An arginine lies on a strand of the target, a bacterial SnoaL-like domain-containing protein, at a site it shares with isoleucines, tyrosines, glutamates and a second arginine. The starting design is an 88-residue minibinder that meets this site with two helices and a loop.

Target sequence: MDGTHEGIVQAFRSRGFRPVYETSAITILTHPDHPGVEVRVGTVYVVIERDGREIYRIHHDRFDMAEALRRLGDPTTSPSSGTAESGEYT

Starting binder sequence: MVIIGPNKIIVEKGGESLTLNKKEIKLIVYFLYKRVDKMSEKELFKAFVRLMKDSKDYAGYSESFLYAVFKVMLKIAKKLKKEEKLLQ

The two are predicted to dock like this:
Amino acid sequence: MDGTHEGIVQAFRSRGFRPVYETSAITILTHPDHPGVEVRVGTVYVVIERDGREIYRIHHDRFDMAEALRRLGDPTTSPSSGTAESGEYT
Amino acid sequence: MVIIGPNKIIVEKGGESLTLNKKEIKLIVYFLYKRVDKMSEKELFKAFVRLMKDSKDYAGYSESFLYAVFKVMLKIAKKLKKEEKLLQ
């Protein structure tokens, strides 16, 4: 596994997310402009939850900060929009 | 075997072993604490397994072992939830 836990955490911090819990294995971050949102950075996956529901889960190898930020700014990515993607995107 | 100390928790079962430091304990307890009144224990265990799978440090453990860890940590989270209500 070649993901860099600390690098991804710092990328979120540079955008105003603040860690609320930190371990070497998992960091949980929040942002005052995104109420109800928690970002969870492990060493395999990055996960974003809104109001306790997972709205984004991506392996470190495919993680893209611009995509994560777009999902946070788009209310249609809420849990009601579904996430049944089969990996056919280019 | 479960050892609960001020700065660590050790769980051993079936040849598997996990030692959680203070920061890991706080993170896991927080995760469970915020969900314990909102989910069944079965649903909460599934969420706990997903949390543990986020990191390779925990992803290799058997489900049986993860359940043992879950029960220890859930007991702590429930105790804290009861204490919070008493302080209100």
């Amino acid at each position: 596994m070649d993901g860099t836990h600390e690098g991804i955490v710092q990328a979120f911090r540079s955008r105003g997310f603040r860690p609320v819990y930190e371990t070497s294995a998992i960091t949980i971050l929040t942002h005052p402009d995104h109420p109800g949102v928690e970002v969870r950075v492990g060493t395999v996956y990055v996960v974003i939850e809104r109001d306790g529901r997972e709205i984004y889960r991506i392996h470190h190898d495919r993680f893209d900060m611009a995509e994560a930020l777009r999902r946070l700014g788009d209310p249609t990515t809420s849990p009601s929009s579904g996430t049944a993607e089969s990996g056919e995107y280019t | 075997m479960v050892i609960i100390g001020p700065n660590k928790i050790i769980v051993e079962k079936g040849g598997e072993s996990l030692t959680l430091n203070k920061k890991e304990i706080k993170l896991i307890v927080y995760f469970l604490y915020k969900r314990v009144d909102k989910m069944s224990e079965k649903e909460l265990f599934k969420a706990f397994v997903r949390l543990m799978k986020d990191s390779k440090d925990y992803a290799g453990y058997s489900e049986s072992f993860l359940y043992a860890v879950f029960k220890v940590m859930l007991k702590i989270a429930k105790k804290l939830k009861k204490e919070e209500k008493l302080l209100q």

Every structure and binding outcome here is computed, not measured. Binder helix 1 lies across target Tyr21, Ile26, Ile28 and Glu38. Helix 2 faces the target's arginines, Arg40 and Arg57, and the following loop touches target Ala25, Thr43 and Val44. Each variant edits the best binder so far, the incumbent, and is compared with it.

## Variant 1: I25A, L27A, Y58K

If I25A, L27A and Y58K are tested together, they should come out far behind the incumbent. Binder Leu27 normally rests against target Tyr21, Thr23, Ile26 and Ile28, and binder Tyr58 against target Ala25 and Ile26, while binder Ile25 makes no lasting contact. The variant cannot be placed reliably. Lost nonpolar packing is a plausible cause, but no single edit can be blamed.

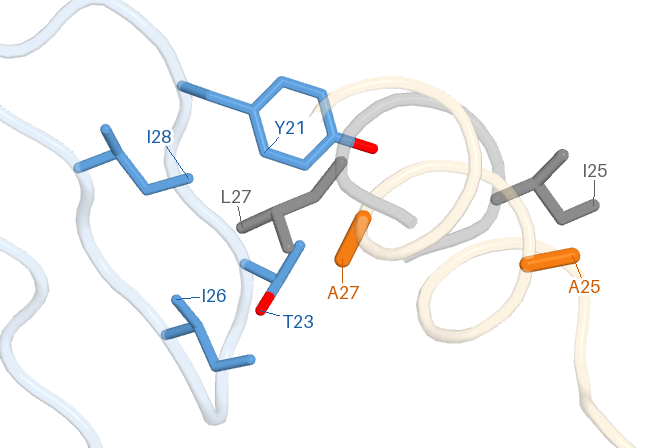
L27A and I25A with target Tyr21, Thr23, Ile26 and Ile28, showing old side chains in gray, new ones in orange and target residues in blue. The close-ups each come from a single predicted structure, whose polar contacts are dashed; the discussion ignores those that don't recur across predictions.

## Variant 2: F31Y, R35Y

In silico, F31Y with R35Y should lower affinity for the target. On helix 1, Phe31 only grazes target Arg40, whereas Tyr31 hydrogen-bonds to target Glu49. Binder Tyr35 reaches target Gly52 but gives up Arg35's salt bridge to Glu49. The new contacts apparently do not repay that loss.

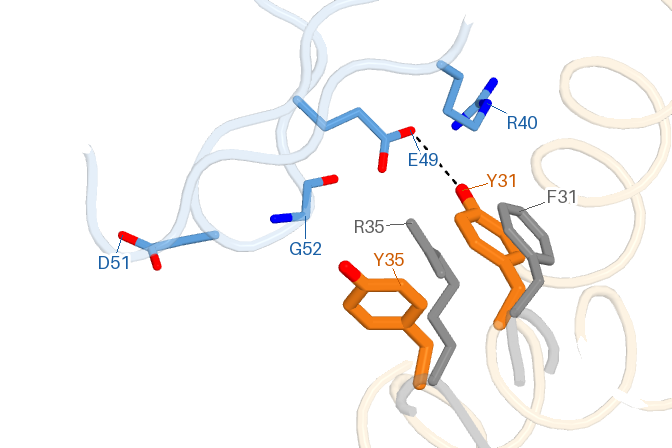
R35Y and F31Y with target Arg40, Glu49, Asp51 and Gly52.

## Variant 3: K34H, S55Y

The edits under evaluation are K34H and S55Y, and the result is a much looser predicted binder than the incumbent. They replace Lys34, which pairs with target Glu38, and the loop's Ser55, which hydrogen-bonds to target Thr43. No dependable binding arrangement emerges, perhaps because histidine is mostly uncharged and tyrosine crowds the loop.

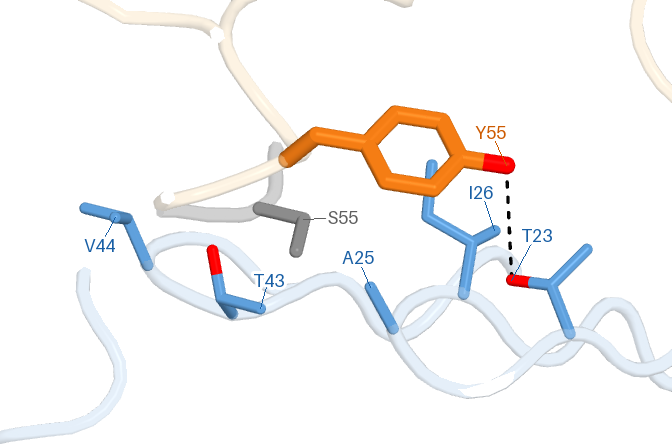
S55Y with target Ala25, Ile26, Thr43 and Val44.

## Variant 4: R35Y, K56L

If tested, R35Y with K56L should fall well behind the incumbent. Binder Arg35 ordinarily pairs with target Glu49, while Lys56 in the loop touches target Val44 and makes a backbone hydrogen bond with Thr43. The variant's position is too uncertain for contacts to explain the size of the drop.

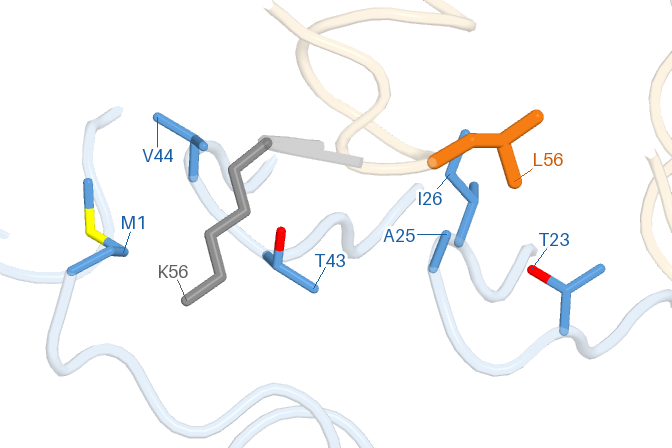
K56L, overlaid on the incumbent's pose, with target Met1, Thr43 and Val44.

## Variant 5: Y30M, R35D

By computation, Y30M with R35D should reduce affinity. Tyr30 on helix 1 lies against target Tyr21, Ile28 and Glu38 and hydrogen-bonds to the last; methionine keeps only Tyr21. Binder Asp35 finds no steady partner, although binder Lys34 picks up the salt bridge to target Glu49. Either edit could contribute.

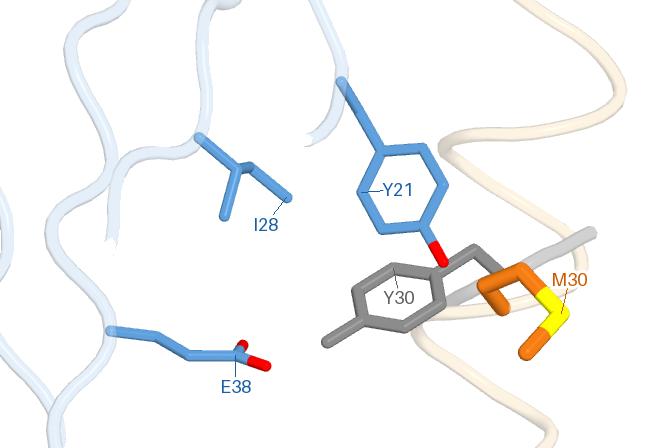
Y30M with target Tyr21, Ile28 and Glu38.

## Variant 6: L51F, S55A

Here L51F and S55A are evaluated, and the resulting binder is predicted to be tighter than the incumbent. Phe51 on helix 2 keeps leucine's partners, target Ile26 and Arg40, but offers them a broad aromatic face. Binder Ala55 loses serine's hydrogen bond to target Thr43 and touches Ile26 as well as Ala25. Better nonpolar coverage of Ile26 may explain the joint gain. Both edits carry forward.

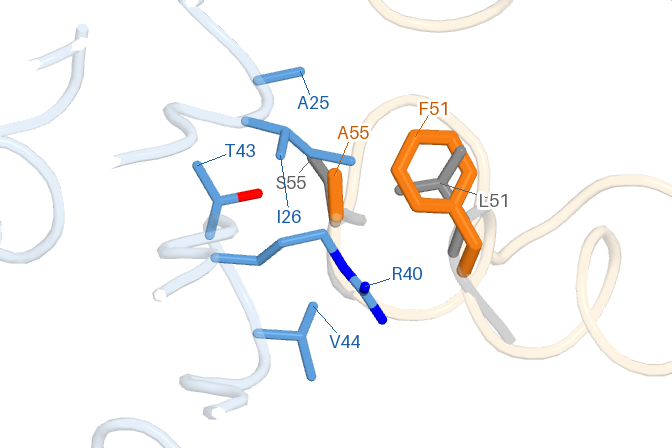
S55A and L51F with target Ala25, Ile26, Arg40 and Thr43.

## Variant 7: L27D, A55V

If L27D and A55V are tested, they should trail the incumbent by a wide margin. Aspartate brings a charge to where Leu27 meets target Tyr21, Ile26 and Ile28, and valine adds bulk beside target Ala25. No reliable complex is predicted. Burying a carboxylate is generally costly, though both edits may matter.

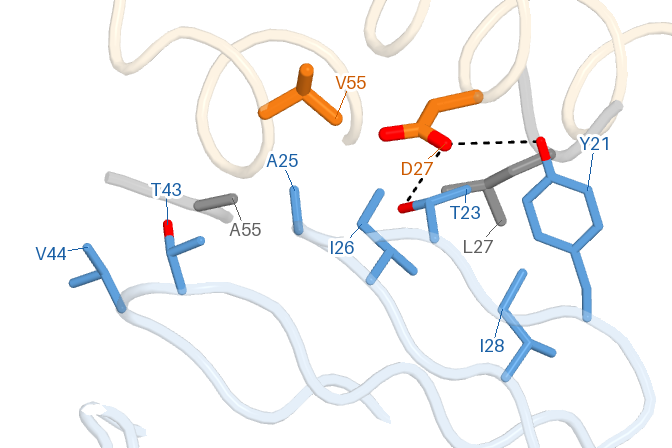
L27D and A55V with target Tyr21, Ala25, Ile26 and Ile28.

## Variant 8: K53F, D54A

In silico, K53F with D54A should sharply lower affinity. Position 53 on helix 2 only brushes the target with either side chain. Binder Ala54 retains the backbone hydrogen bonds to target Thr43, Val44 and Tyr45, but loses aspartate's salt bridges to Arg40 and Arg57. The missing charge is the likelier cause, although it is not tested alone.

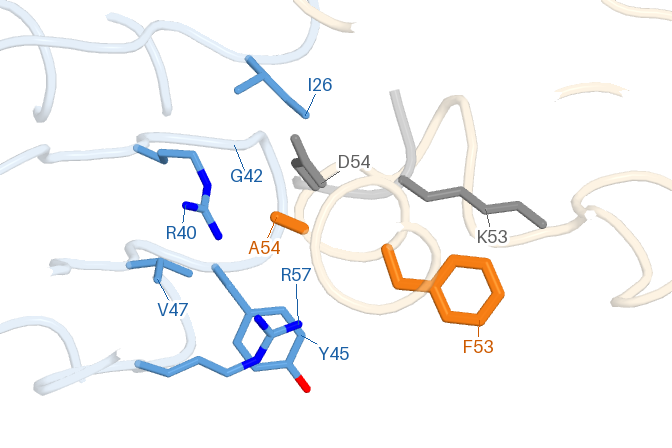
D54A and K53F with target Arg40, Tyr45 and Arg57.

## Variant 9: D54E

The edit being evaluated is D54E, and it yields a tighter predicted binder than the incumbent. Binder Glu54 preserves the backbone hydrogen bonds and the salt bridges to target Arg40 and Arg57, and now also leans on target Tyr45 and Val47. The extra methylene seems to add packing without sacrificing charge pairing. Binder Arg50 also gains a backbone hydrogen bond with Arg57. D54E is kept.

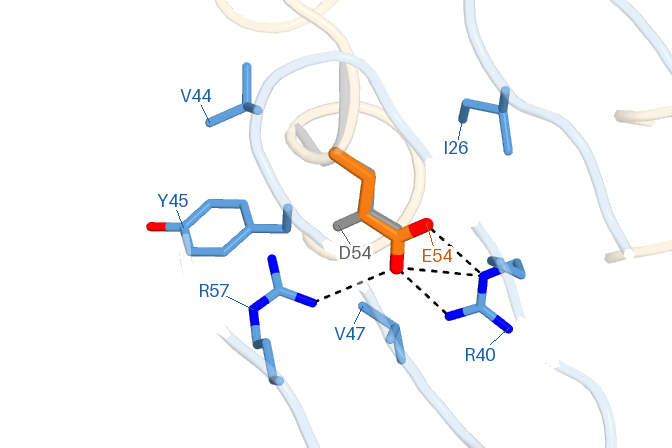
D54E with target Arg40, Tyr45, Val47 and Arg57.

## Variant 10: A55E

If A55E is tested, it should finish far behind the incumbent. Glutamate keeps alanine's contacts with target Ala25 and Ile26 and adds hydrogen bonds to Thr43. However, binder Lys56 loses its packing against target Val44, and binder Tyr58 against Ala25. The longer side chain probably displaces its loop neighbours, so new hydrogen bonds need not mean a better interface.

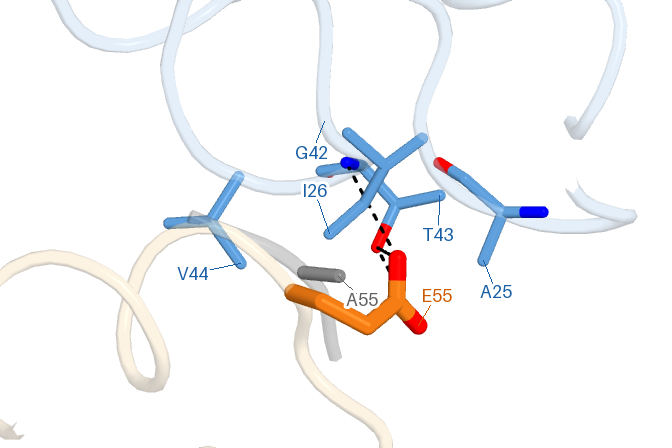
A55E with target Ala25, Ile26, Thr43 and Val44.

## Variant 11: F31Y, E54P, A55S

As modelled, F31Y, E54P and A55S together should greatly weaken binding. Proline removes both the charge facing target Arg40 and Arg57 and a backbone NH, and may distort helix 2. The other edits add hydroxyls near target Arg40 and Ala25. Without a trustworthy pose, their shares remain unclear.

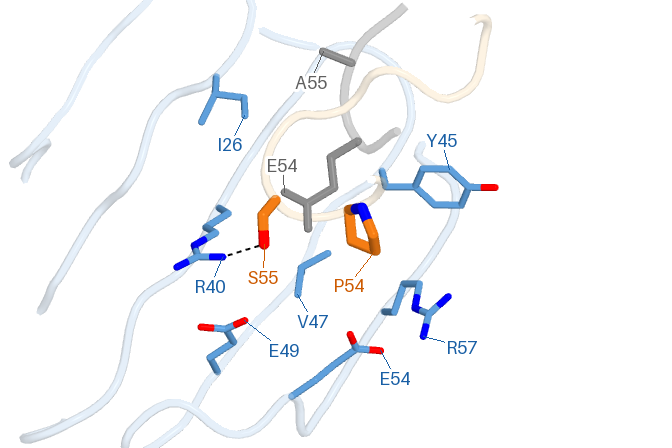
E54P and A55S with target Ile26, Arg40, Tyr45 and Arg57.

## Variant 12: A55V

Now A55V is evaluated alone, and the binder is expected to be much looser than the incumbent. Valine touches target Ala25 and Ile26 just as alanine does. Yet on helix 1, Tyr30 loses its packing against target Tyr21 and Ile28 and its hydrogen bond to Glu38, while binder Lys23 gains a backbone hydrogen bond with Tyr21. A little extra bulk in the loop appears to shift how the whole binder sits.

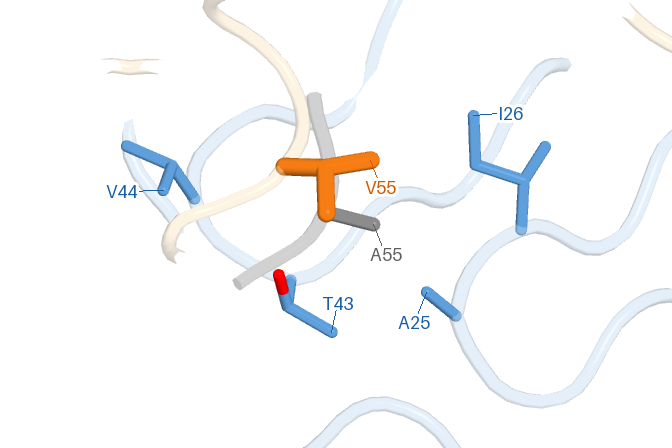
A55V with target Ala25, Ile26, Thr43 and Val44.

## Variant 13: L27K, R35V, E54K

If tested together, L27K, R35V and E54K should land far behind the incumbent. Binder Lys27 would bring charge to the target's isoleucines, Val35 cannot form a salt bridge with target Glu49, and Lys54 would face the target's arginines. Any of these could explain why no convincing complex emerges.

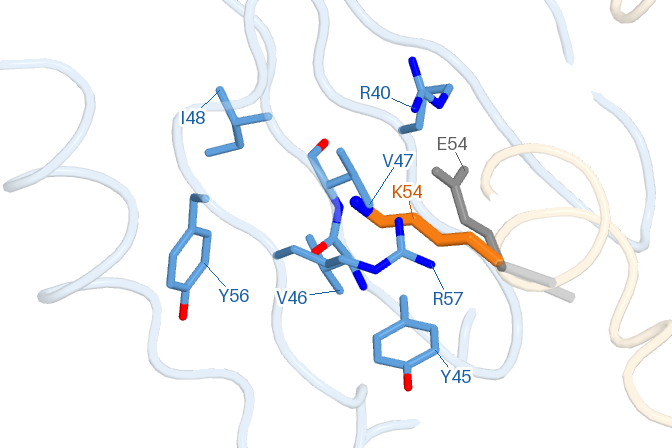
E54K, overlaid on the incumbent's pose, with target Arg40, Tyr45, Val47 and Arg57.

## Variant 14: Y30L

In silico, Y30L should cut affinity steeply. Leucine holds none of tyrosine's contacts with target Tyr21, Ile28 and Glu38, and binder Glu24 slips off target Thr23. Hydrophobicity alone seems insufficient here without the ring's reach and its hydroxyl.

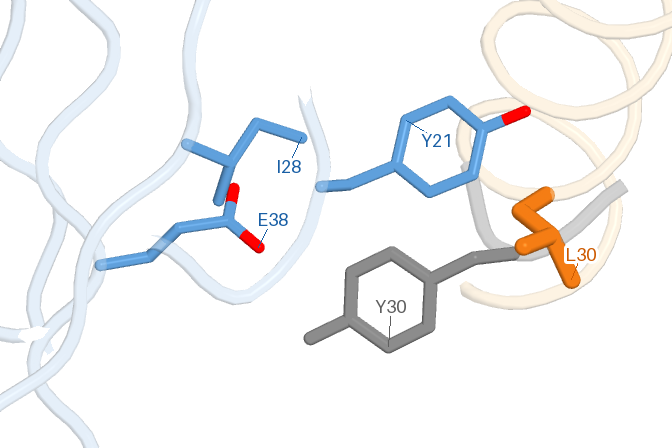
Y30L with target Tyr21, Ile28 and Glu38.

## Variant 15: K56E

With K56E under evaluation, the binder is predicted to be about as tight as the incumbent. Glutamate loses lysine's packing against target Thr43 and Val44 but keeps the backbone hydrogen bond with Thr43. Tolerance of a charge reversal suggests that this loop side chain contributes little. The incumbent retains Lys56.

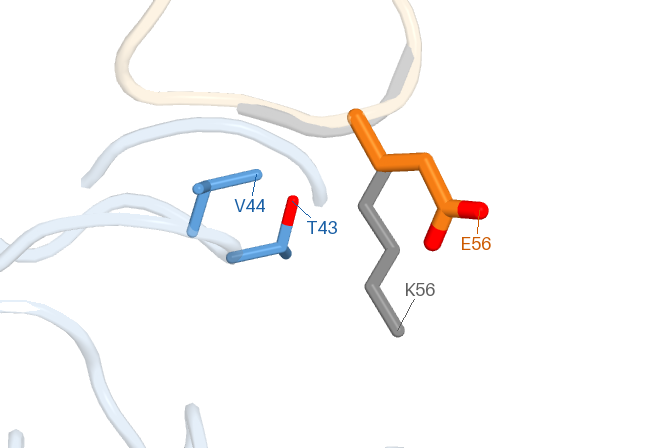
K56E with target Thr43 and Val44.

## Variant 16: E24R, Y61F, S64K

If E24R, Y61F and S64K are tested, they should come out ahead of the incumbent. Arg24 on helix 1 keeps glutamate's contact with target Thr23 and adds a hydrogen bond to target Ser24. Binder positions 61, in the loop, and 64, on helix 3, have no lasting target contact before or after. The new bond may help, but its effect is not isolated. All three edits carry forward.

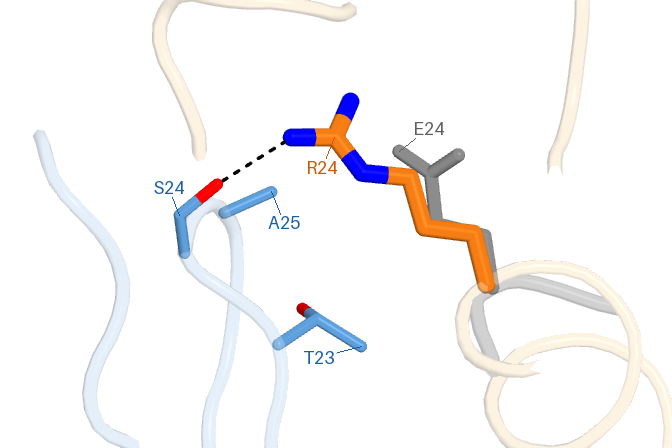
E24R with target Thr23, Ser24 and Ala25.

## Variant 17: Y30E

By computation, Y30E should lower affinity substantially. Where tyrosine spans target Tyr21, Ile28 and Glu38, glutamate makes no stable contact. It lacks the aromatic surface and is probably repelled by Glu38.

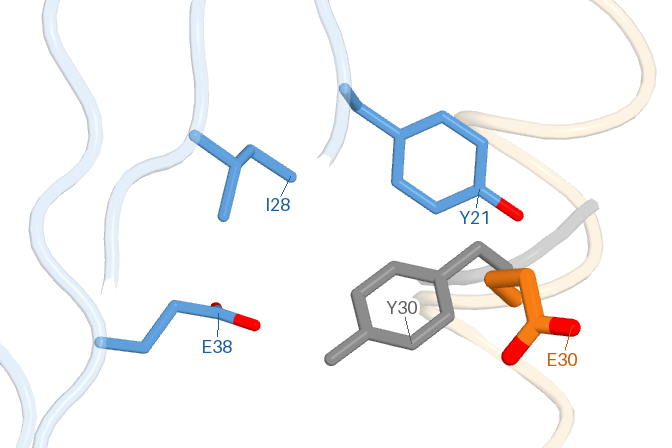
Y30E with target Tyr21, Ile28 and Glu38.

## Variant 18: Y30G, E54R

The pair being evaluated is Y30G and E54R, and the predicted binder is far looser than the incumbent. Glycine removes the ring that meets target Tyr21 and Ile28, while arginine would confront target Arg40 and Arg57 with like charge. Both are plausible penalties, though the variant's placement is uncertain.

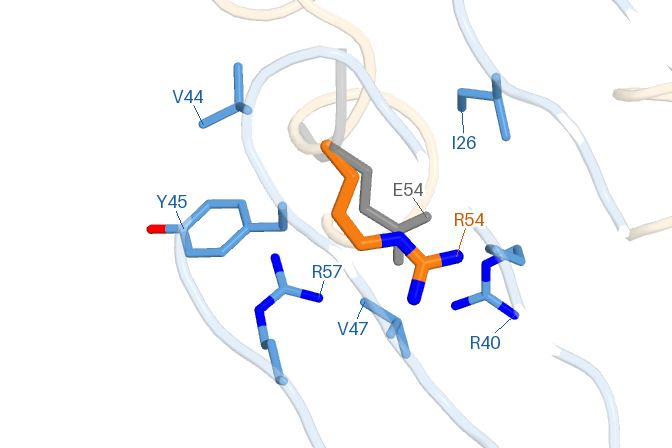
E54R, overlaid on the incumbent's pose, with target Arg40, Tyr45, Val47 and Arg57.

## What the target wants

The best design is variant 16, which carries E24R, L51F, D54E, S55A, Y61F and S64K. It has a confidently modelled interface and is predicted to bind far better than the start.

Final binder sequence: MVIIGPNKIIVEKGGESLTLNKKRIKLIVYFLYKRVDKMSEKELFKAFVRFMKEAKDYAGFSEKFLYAVFKVMLKIAKKLKKEEKLLQ

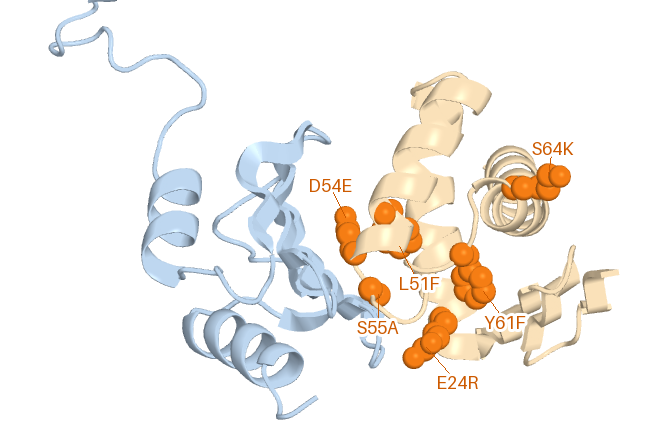
The final complex, with the target pale blue, the binder pale orange and side chains that differ from the start as orange spheres.

On binder helix 1, the predictions favor tyrosine at 30, covering target Tyr21 and Ile28 while bonding to Glu38. With support only from combined edits, they also favor nonpolar Leu27 against the target's isoleucines, positive Lys34 and Arg35 opposite target Glu38 and Glu49, and Arg24 beside target Ser24.

On helix 2 and the loop, they favor an acid at 54, preferably glutamate, to bridge target Arg40 and Arg57 and reach Tyr45 and Val47. They also favor aromatic Phe51 together with small Ala55 over target Ile26, while binder position 56 accepts either charge. The changes to avoid, by these predictions, are losing the tyrosine at 30, enlarging the side chain at 55 and, on the evidence of combined edits, shrinking or charging position 27 or removing the negative charge at 54.